Mutating a nanobody against SH3 domain-binding glutamic acid-rich-like protein 3

The starting design is a 115-residue nanobody that sits against a largely helical face of SH3 domain-binding glutamic acid-rich-like protein 3, from the ray-finned fish group Neopterygii. All structures and binding effects here come from computation rather than experiment.

Target: MALTIYYSSVSGSREVKQQQTEIFQYLDSMKMKYKALDIAVSNDIKQEMRQKTGNPTAMPPQIFNGEVYCGDYAIFFQALEDRKADEFFKASSSKSSTAFC

Starting nanobody: QVQLQESGGGLVQAGGSLRLSCAVSGILLSTYLVYWYRQAPGKQRELVAIIFVNGLTRYADSAKGRFTISRDNTKNTVYLQMDNLKPEDTAVYYCNAHTDTDEYWGQGTQVTVSS

Folding the sequences together gives this model.
Amino acid sequence: MALTIYYSSVSGSREVKQQQTEIFQYLDSMKMKYKALDIAVSNDIKQEMRQKTGNPTAMPPQIFNGEVYCGDYAIFFQALEDRKADEFFKASSSKSSTAFC
Amino acid sequence: QVQLQESGGGLVQAGGSLRLSCAVSGILLSTYLVYWYRQAPGKQRELVAIIFVNGLTRYADSAKGRFTISRDNTKNTVYLQMDNLKPEDTAVYYCNAHTDTDEYWGQGTQVTVSS
Repeated sequence: MALTIYYSSVSGSREVKQQQTEIFQYLDSMKMKYKALDIAVSNDIKQEMRQKTGNPTAMPPQIFNGEVYCGDYAIFFQALEDRKADEFFKASSSKSSTAFC
Repeated sequence: QVQLQESGGGLVQAGGSLRLSCAVSGILLSTYLVYWYRQAPGKQRELVAIIFVNGLTRYADSAKGRFTISRDNTKNTVYLQMDNLKPEDTAVYYCNAHTDTDEYWGQGTQVTVSS
């Protein structure tokens, strides 16, 4: 589990600020470890986010587990609606090794 | 031990209002993510609203502008205020409280909106 959340501390959009806060609130409430990278701190961080999403105009928030792109806020919220937030954040690591158990 | 209990459902005419309550003893709801879901006969359960630990709220599109989730920490109760009700809102409404180690559901309260 190597969750990375790209966000912006200086977003001019109240909706984006709330979206980012909801993601952090969910992760904190579920006691999930993550690294938060603020794209306002460095253009290198913003370009890293855009390169890793494969979208040169990607905007925060963007969520990764290691090198796997989990999605943006819309996908996260759909996962909440569907009761699949764990699957959204985790590759099948909770199914490790003993495949038929 | 811990049991969420929904109340406030019933029969109401279209355009009317109801306030649902979700109460519990044994846990502090203010430390949980609390959701309202609803399920109509033959349909999948759908999210209605969320209240986060910090008090932020989020609504599904079907609920925006008509429903309000809120929390009263002195009564350890979460509410769903439903205004301008429509027949499409007819469903069993459930509250759910969730942390990393615990998840609790209520038994549901029926809301029926007649045209």

Numbering runs sequentially along each chain, without an antibody scheme. The nanobody's CDR2 lies along the target helix bearing Gln18, Thr21, Glu22 and Gln25, and its Arg58 forms salt bridges with target Glu15 and Glu22. Leu33 of CDR1 rests on target Tyr26, Ser29 and Met30, while framework residues Tyr37 and Leu47 meet the target from Phe77 to Arg83. CDR3 reaches target Met30, Lys31 and Arg83. Each step mutates the baseline, the best design so far, which at first is this one.

Step 1. The Phe52→Thr variant is predicted to bind far more weakly than the baseline. In CDR2, Phe52 lies against target Glu22 and Gln25, whose methylene groups can support a ring despite their polar tips. Threonine is probably too small and polar to cover that surface, and the variant has no reliable placement on the target.

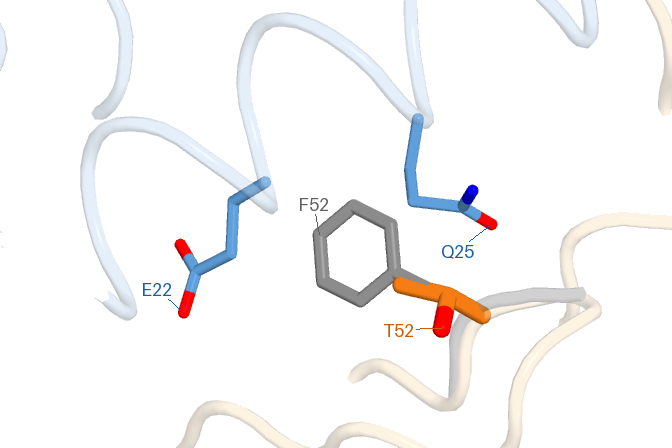
Phe52→Thr overlaid on the baseline pose near target Glu22 and Gln25, with the old side chain gray, the new one orange and target residues blue. The close-ups each come from a single predicted structure, whose polar contacts are dashed; the text follows the consensus of the predictions, so the two can differ.

Step 2. For Tyr35→Gln, predicted affinity falls steeply. This CDR1 tyrosine only grazes target Tyr26, Leu80 and Arg83, yet with glutamine the binding mode becomes uncertain. Such light contacts do not explain the loss, though the ring may fill space or brace its neighbors.

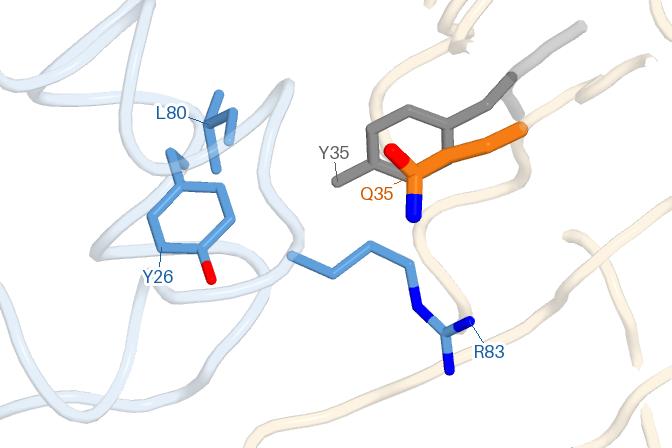
Tyr35→Gln with target Tyr26, Leu80 and Arg83.

Step 3. With Phe52→Asn, modelled engagement with the target fades sharply. No dependable pose replaces the one in which the ring meets target Glu22 and Gln25. An amide could in principle hydrogen-bond to either, but this spot seems to need a broad nonpolar face.

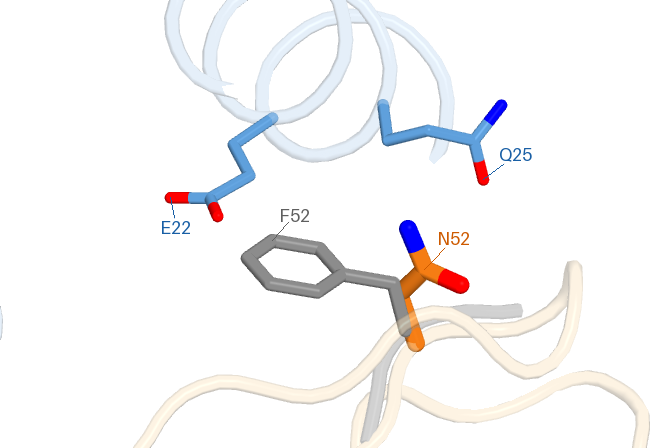
Phe52→Asn superimposed on the baseline pose, beside target Glu22 and Gln25.

Step 4. Predicted affinity after Ile50→Tyr is greatly reduced. Ile50, in CDR2, just brushes the hydrophobic target residues Phe77 and Leu80, and the tyrosine variant cannot be placed with confidence. A long, rigid ring with a hydroxyl may fit poorly where a compact aliphatic group sat.

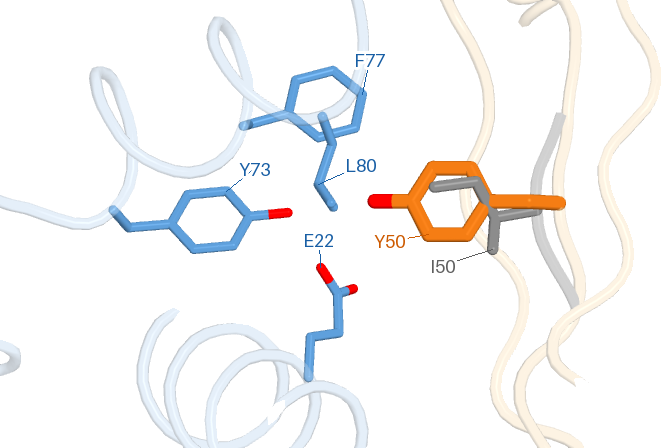
Ile50→Tyr laid onto the baseline pose, with target Glu22, Tyr73, Phe77 and Leu80.

Step 5. With Leu33→Tyr in place, binding is expected to be much weaker. Leucine nestles against target Tyr26, Ser29 and Met30, a mostly nonpolar patch, whereas tyrosine yields no trustworthy arrangement. The patch probably selects for leucine's shape as well as its hydrophobicity.

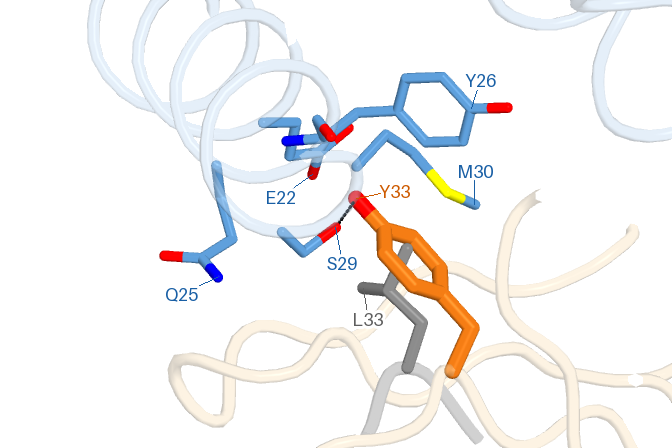
Leu33→Tyr among target Glu22, Gln25, Tyr26, Ser29 and Met30.

Step 6. Asn54→Arg is predicted to be highly detrimental. Asn54, in CDR2, leans on target Gln25 and hydrogen-bonds to it through its own backbone. Arginine keeps the packing and adds a salt bridge to target Asp28, but loses that hydrogen bond. Elsewhere the nanobody's Tyr35 gains contacts with target Leu80 and Arg83, while its Leu33, Tyr37 and Asn96 each lose one. The new charge pair apparently cannot pay for the altered seating.

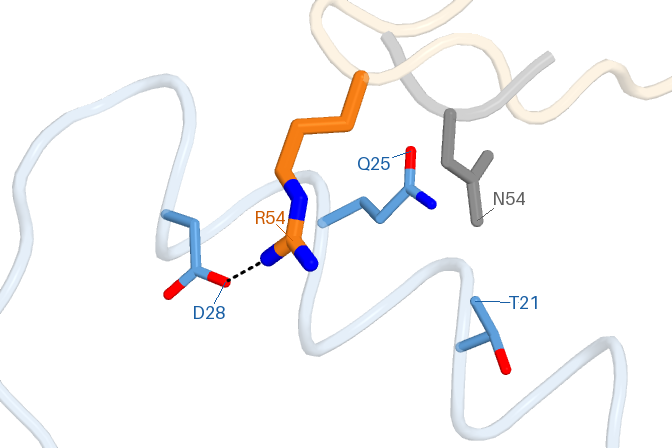
Asn54→Arg with target Thr21, Gln25 and Asp28.

Step 7. The Leu33→Glu variant is expected to show far weaker binding than the baseline. Leucine's fit against target Tyr26, Ser29 and Met30 gives way to an uncertain pose. Burying a carboxylate is costly, and none of these residues offers a compensating positive charge.

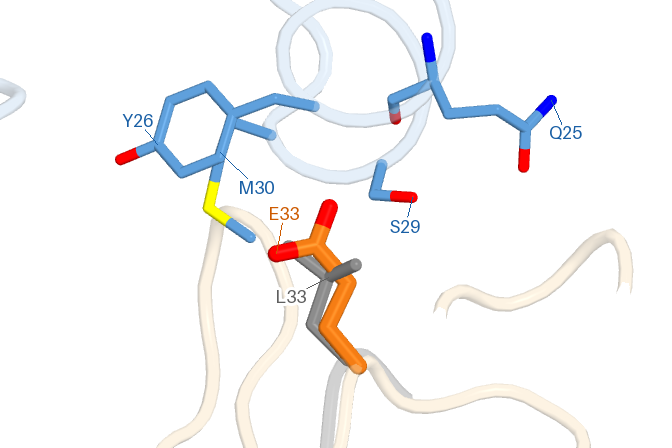
Leu33→Glu overlaid on the baseline pose, by target Gln25, Tyr26, Ser29 and Met30.

Step 8. For Ile50→Thr, computed affinity drops a long way, and no convincing complex emerges. Threonine retains isoleucine's branching but is shorter and more polar, presumably a poor match for target Phe77 and Leu80. With tyrosine also disfavored, this lightly contacting position seems to need a medium-sized hydrophobic group.

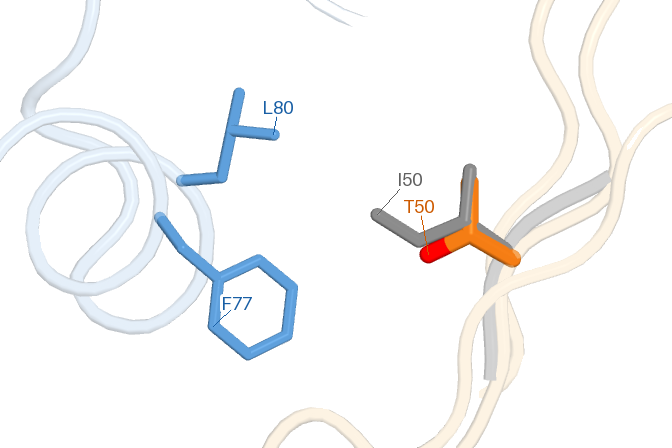
Ile50→Thr superimposed on the baseline pose, near target Phe77 and Leu80.

Step 9. With Leu33→Asn, predicted engagement weakens severely, again without a reliable pose. Asparagine is close to leucine in outline but presents an amide to target Tyr26, Ser29 and Met30. Similar shape is apparently not enough without a nonpolar surface.

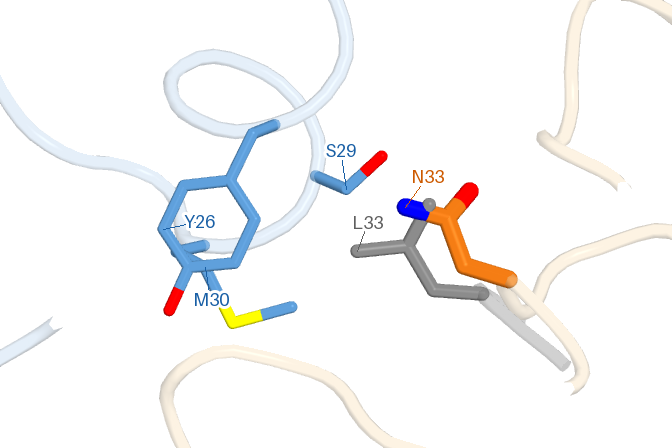
Leu33→Asn laid onto the baseline pose, with target Tyr26, Ser29 and Met30.

Step 10. Modelled affinity after Asn54→Asp is much lower. Asparagine holds target Gln25 through packing and a backbone hydrogen bond, but the aspartate variant has no well-defined placement. Size hardly changes, so the new charge may be responsible, since this target helix already carries the acidic Glu22 and Asp28.

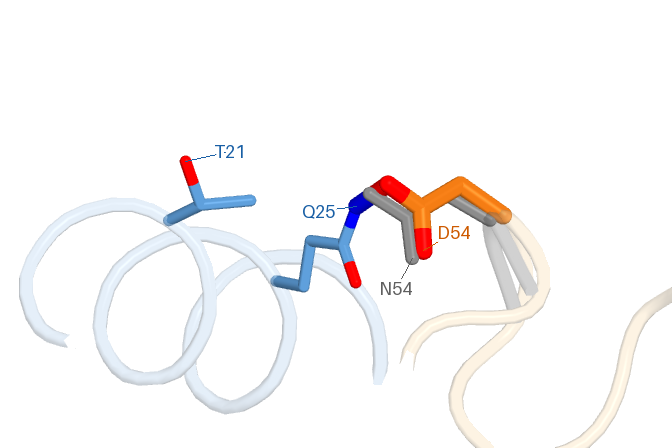
Asn54→Asp beside target Thr21 and Gln25.

Step 11. With Asp100→Ala in place, predicted binding is stronger, and this variant becomes the baseline. In CDR3, Asp100 touches target Met30 and Lys31 and forms a salt bridge with the lysine. Alanine keeps only the Met30 contact. The nanobody's Tyr35 now hydrogen-bonds to the backbone of target Leu80 and rests on Arg83, and its Tyr37 switches from the Leu80 backbone to that of Glu81. Leu33 and Phe52 release target Ser29 and Gln25, respectively. A methyl group may suit the methionine better than a carboxylate does, outweighing a salt bridge that is probably solvent-exposed.

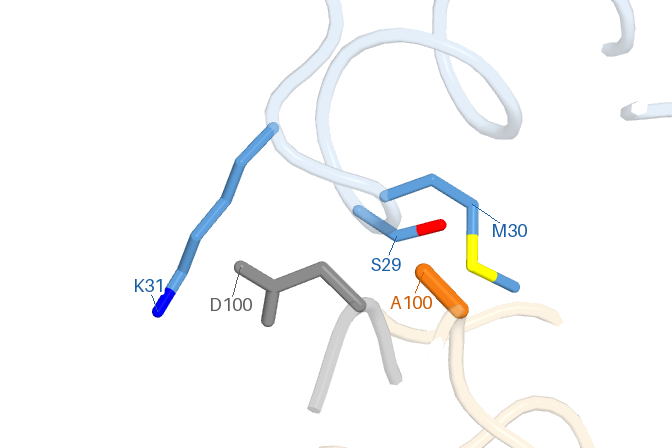
Asp100→Ala with target Ser29, Met30 and Lys31.

Step 12. Thr57→Ile is predicted to be inconsequential, and it is not carried forward. This CDR2 residue hydrogen-bonds to target Gln18 through its backbone, which isoleucine does equally well, so the side chain probably matters little. The nanobody's Asn54 now bonds to target Gln25 by side chain instead of backbone, and its Glu103 adds packing on target Arg83, with no evident net effect.

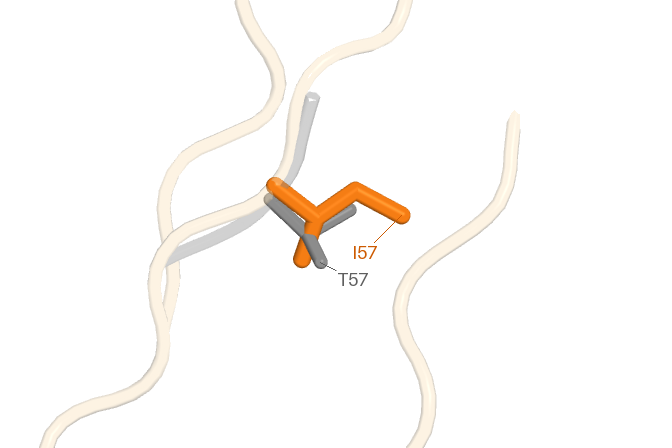
Thr57→Ile, with no target residue near enough to be drawn.

Step 13. The Glu103→Asp variant is predicted to bind more strongly than the baseline, and it takes over that role, retaining Ala100. Either acid at this CDR3 position forms a salt bridge with target Arg83. With aspartate, the nanobody's Asn96 regains a hydrogen bond to that arginine, and its Leu33 and Phe52 recover target Ser29 and Gln25. Tyr35 gives up its new contacts with target Leu80 and Arg83, and Tyr37 its hydrogen bond to Arg83. The shorter, less flexible acid may hold the arginine in a more favorable position.

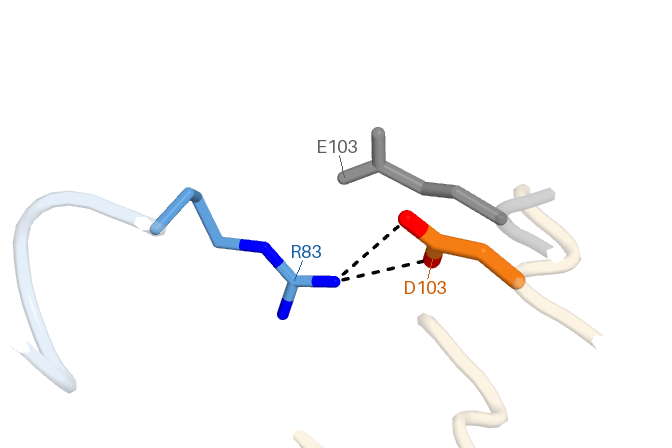
Glu103→Asp next to target Arg83.

Step 14. For Asn54→His, expected affinity falls far below the baseline. Histidine still rests on target Gln25 but, like arginine, loses the backbone hydrogen bond. The nanobody's Leu56 and His98 gain packing, while its Leu33 and Thr99 lose target Ser29 and its Ala100 loses Met30. Taken together, the substitutions here suggest that a small, neutral amide seats the loop best.

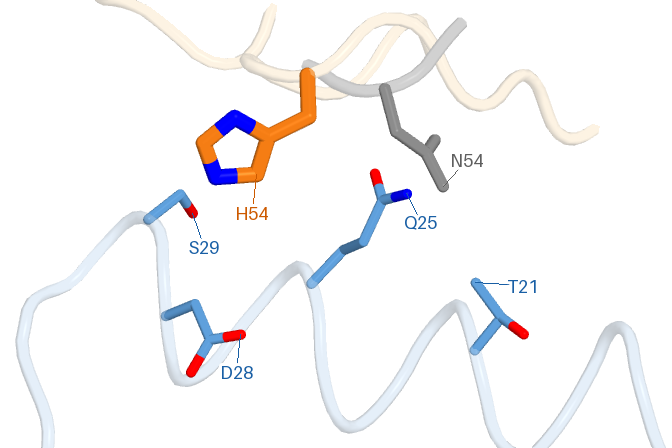
Asn54→His among target Thr21, Gln25, Asp28 and Ser29.

Step 15. With Asp103→Asn, computed engagement diminishes greatly. The salt bridge to target Arg83 disappears, and asparagine finds no lasting contact. The nanobody's Tyr35, Tyr37 and Thr99 also lose their holds on target Leu80, Glu81 and Ser29, respectively. Because the two side chains are almost the same size, the negative charge is very likely what counts.

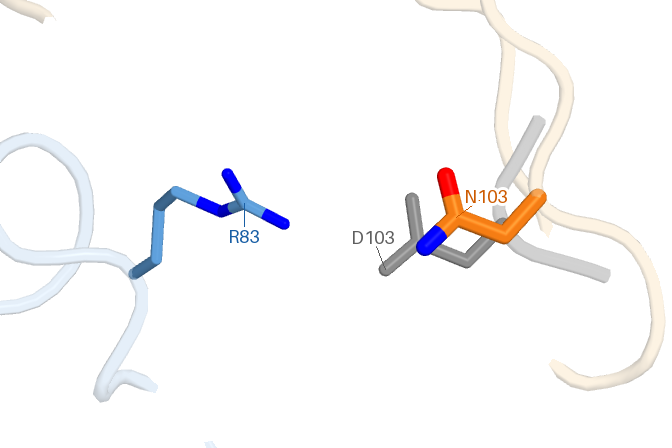
Asp103→Asn next to target Arg83.

Step 16. Predicted affinity after Phe52→His is sharply reduced. Histidine offers target Glu22 and Gln25 an aromatic ring, but a smaller, more polar one, and the pose is again unreliable. Aromaticity alone seems unable to replace phenylalanine's hydrophobic face.

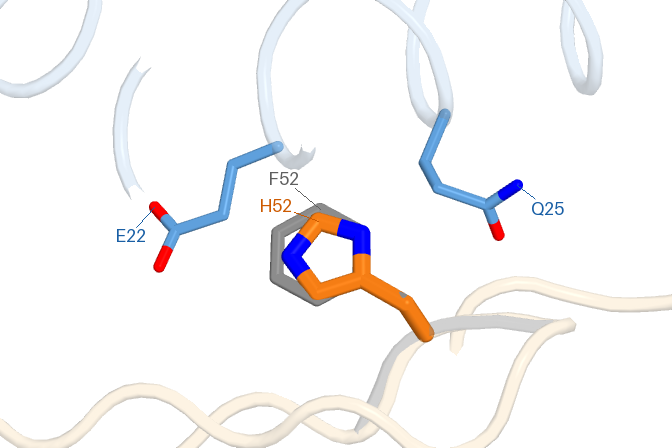
Phe52→His overlaid on the baseline pose, near target Glu22 and Gln25.

The best design overall is Asp100→Ala + Glu103→Asp. It has a confidently modelled interface and is predicted to bind far better than the starting nanobody.

Final nanobody: QVQLQESGGGLVQAGGSLRLSCAVSGILLSTYLVYWYRQAPGKQRELVAIIFVNGLTRYADSAKGRFTISRDNTKNTVYLQMDNLKPEDTAVYYCNAHTATDDYWGQGTQVTVSS

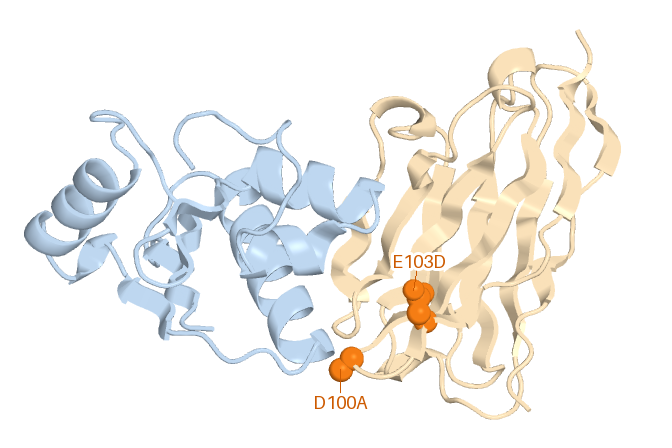
The final complex, with the target pale blue, the nanobody pale orange and the side chains of Asp100→Ala + Glu103→Asp as orange spheres.

For this target, the predictions favor closely fitted hydrophobic side chains on the binder: Leu33 against target Tyr26 and Met30, Phe52 across target Glu22 and Gln25, and Ile50 and Tyr35 by target Leu80. They also favor a neutral asparagine at binder position 54, alanine over aspartate at 100 beside target Met30, and an acid at 103, preferably aspartate, facing target Arg83. Binder position 57 uses its backbone and accepts threonine or isoleucine. The nanobody's Arg58 salt bridges and its Tyr37, Leu47, Leu56, Asn96 and His98 contacts also carry the modelled interface, though these residues are never mutated.

The changes to avoid, by the same predictions, are polar replacements at binder positions 33, 35, 50 and 52, tyrosine at 33 or 50, charge or added bulk at 54, and loss of the charge at 103. Salt bridges need judging one by one: the computed interface appears to depend on the one to target Arg83, does better with alanine than with the one to Lys31, and is not rescued by a new one to Asp28.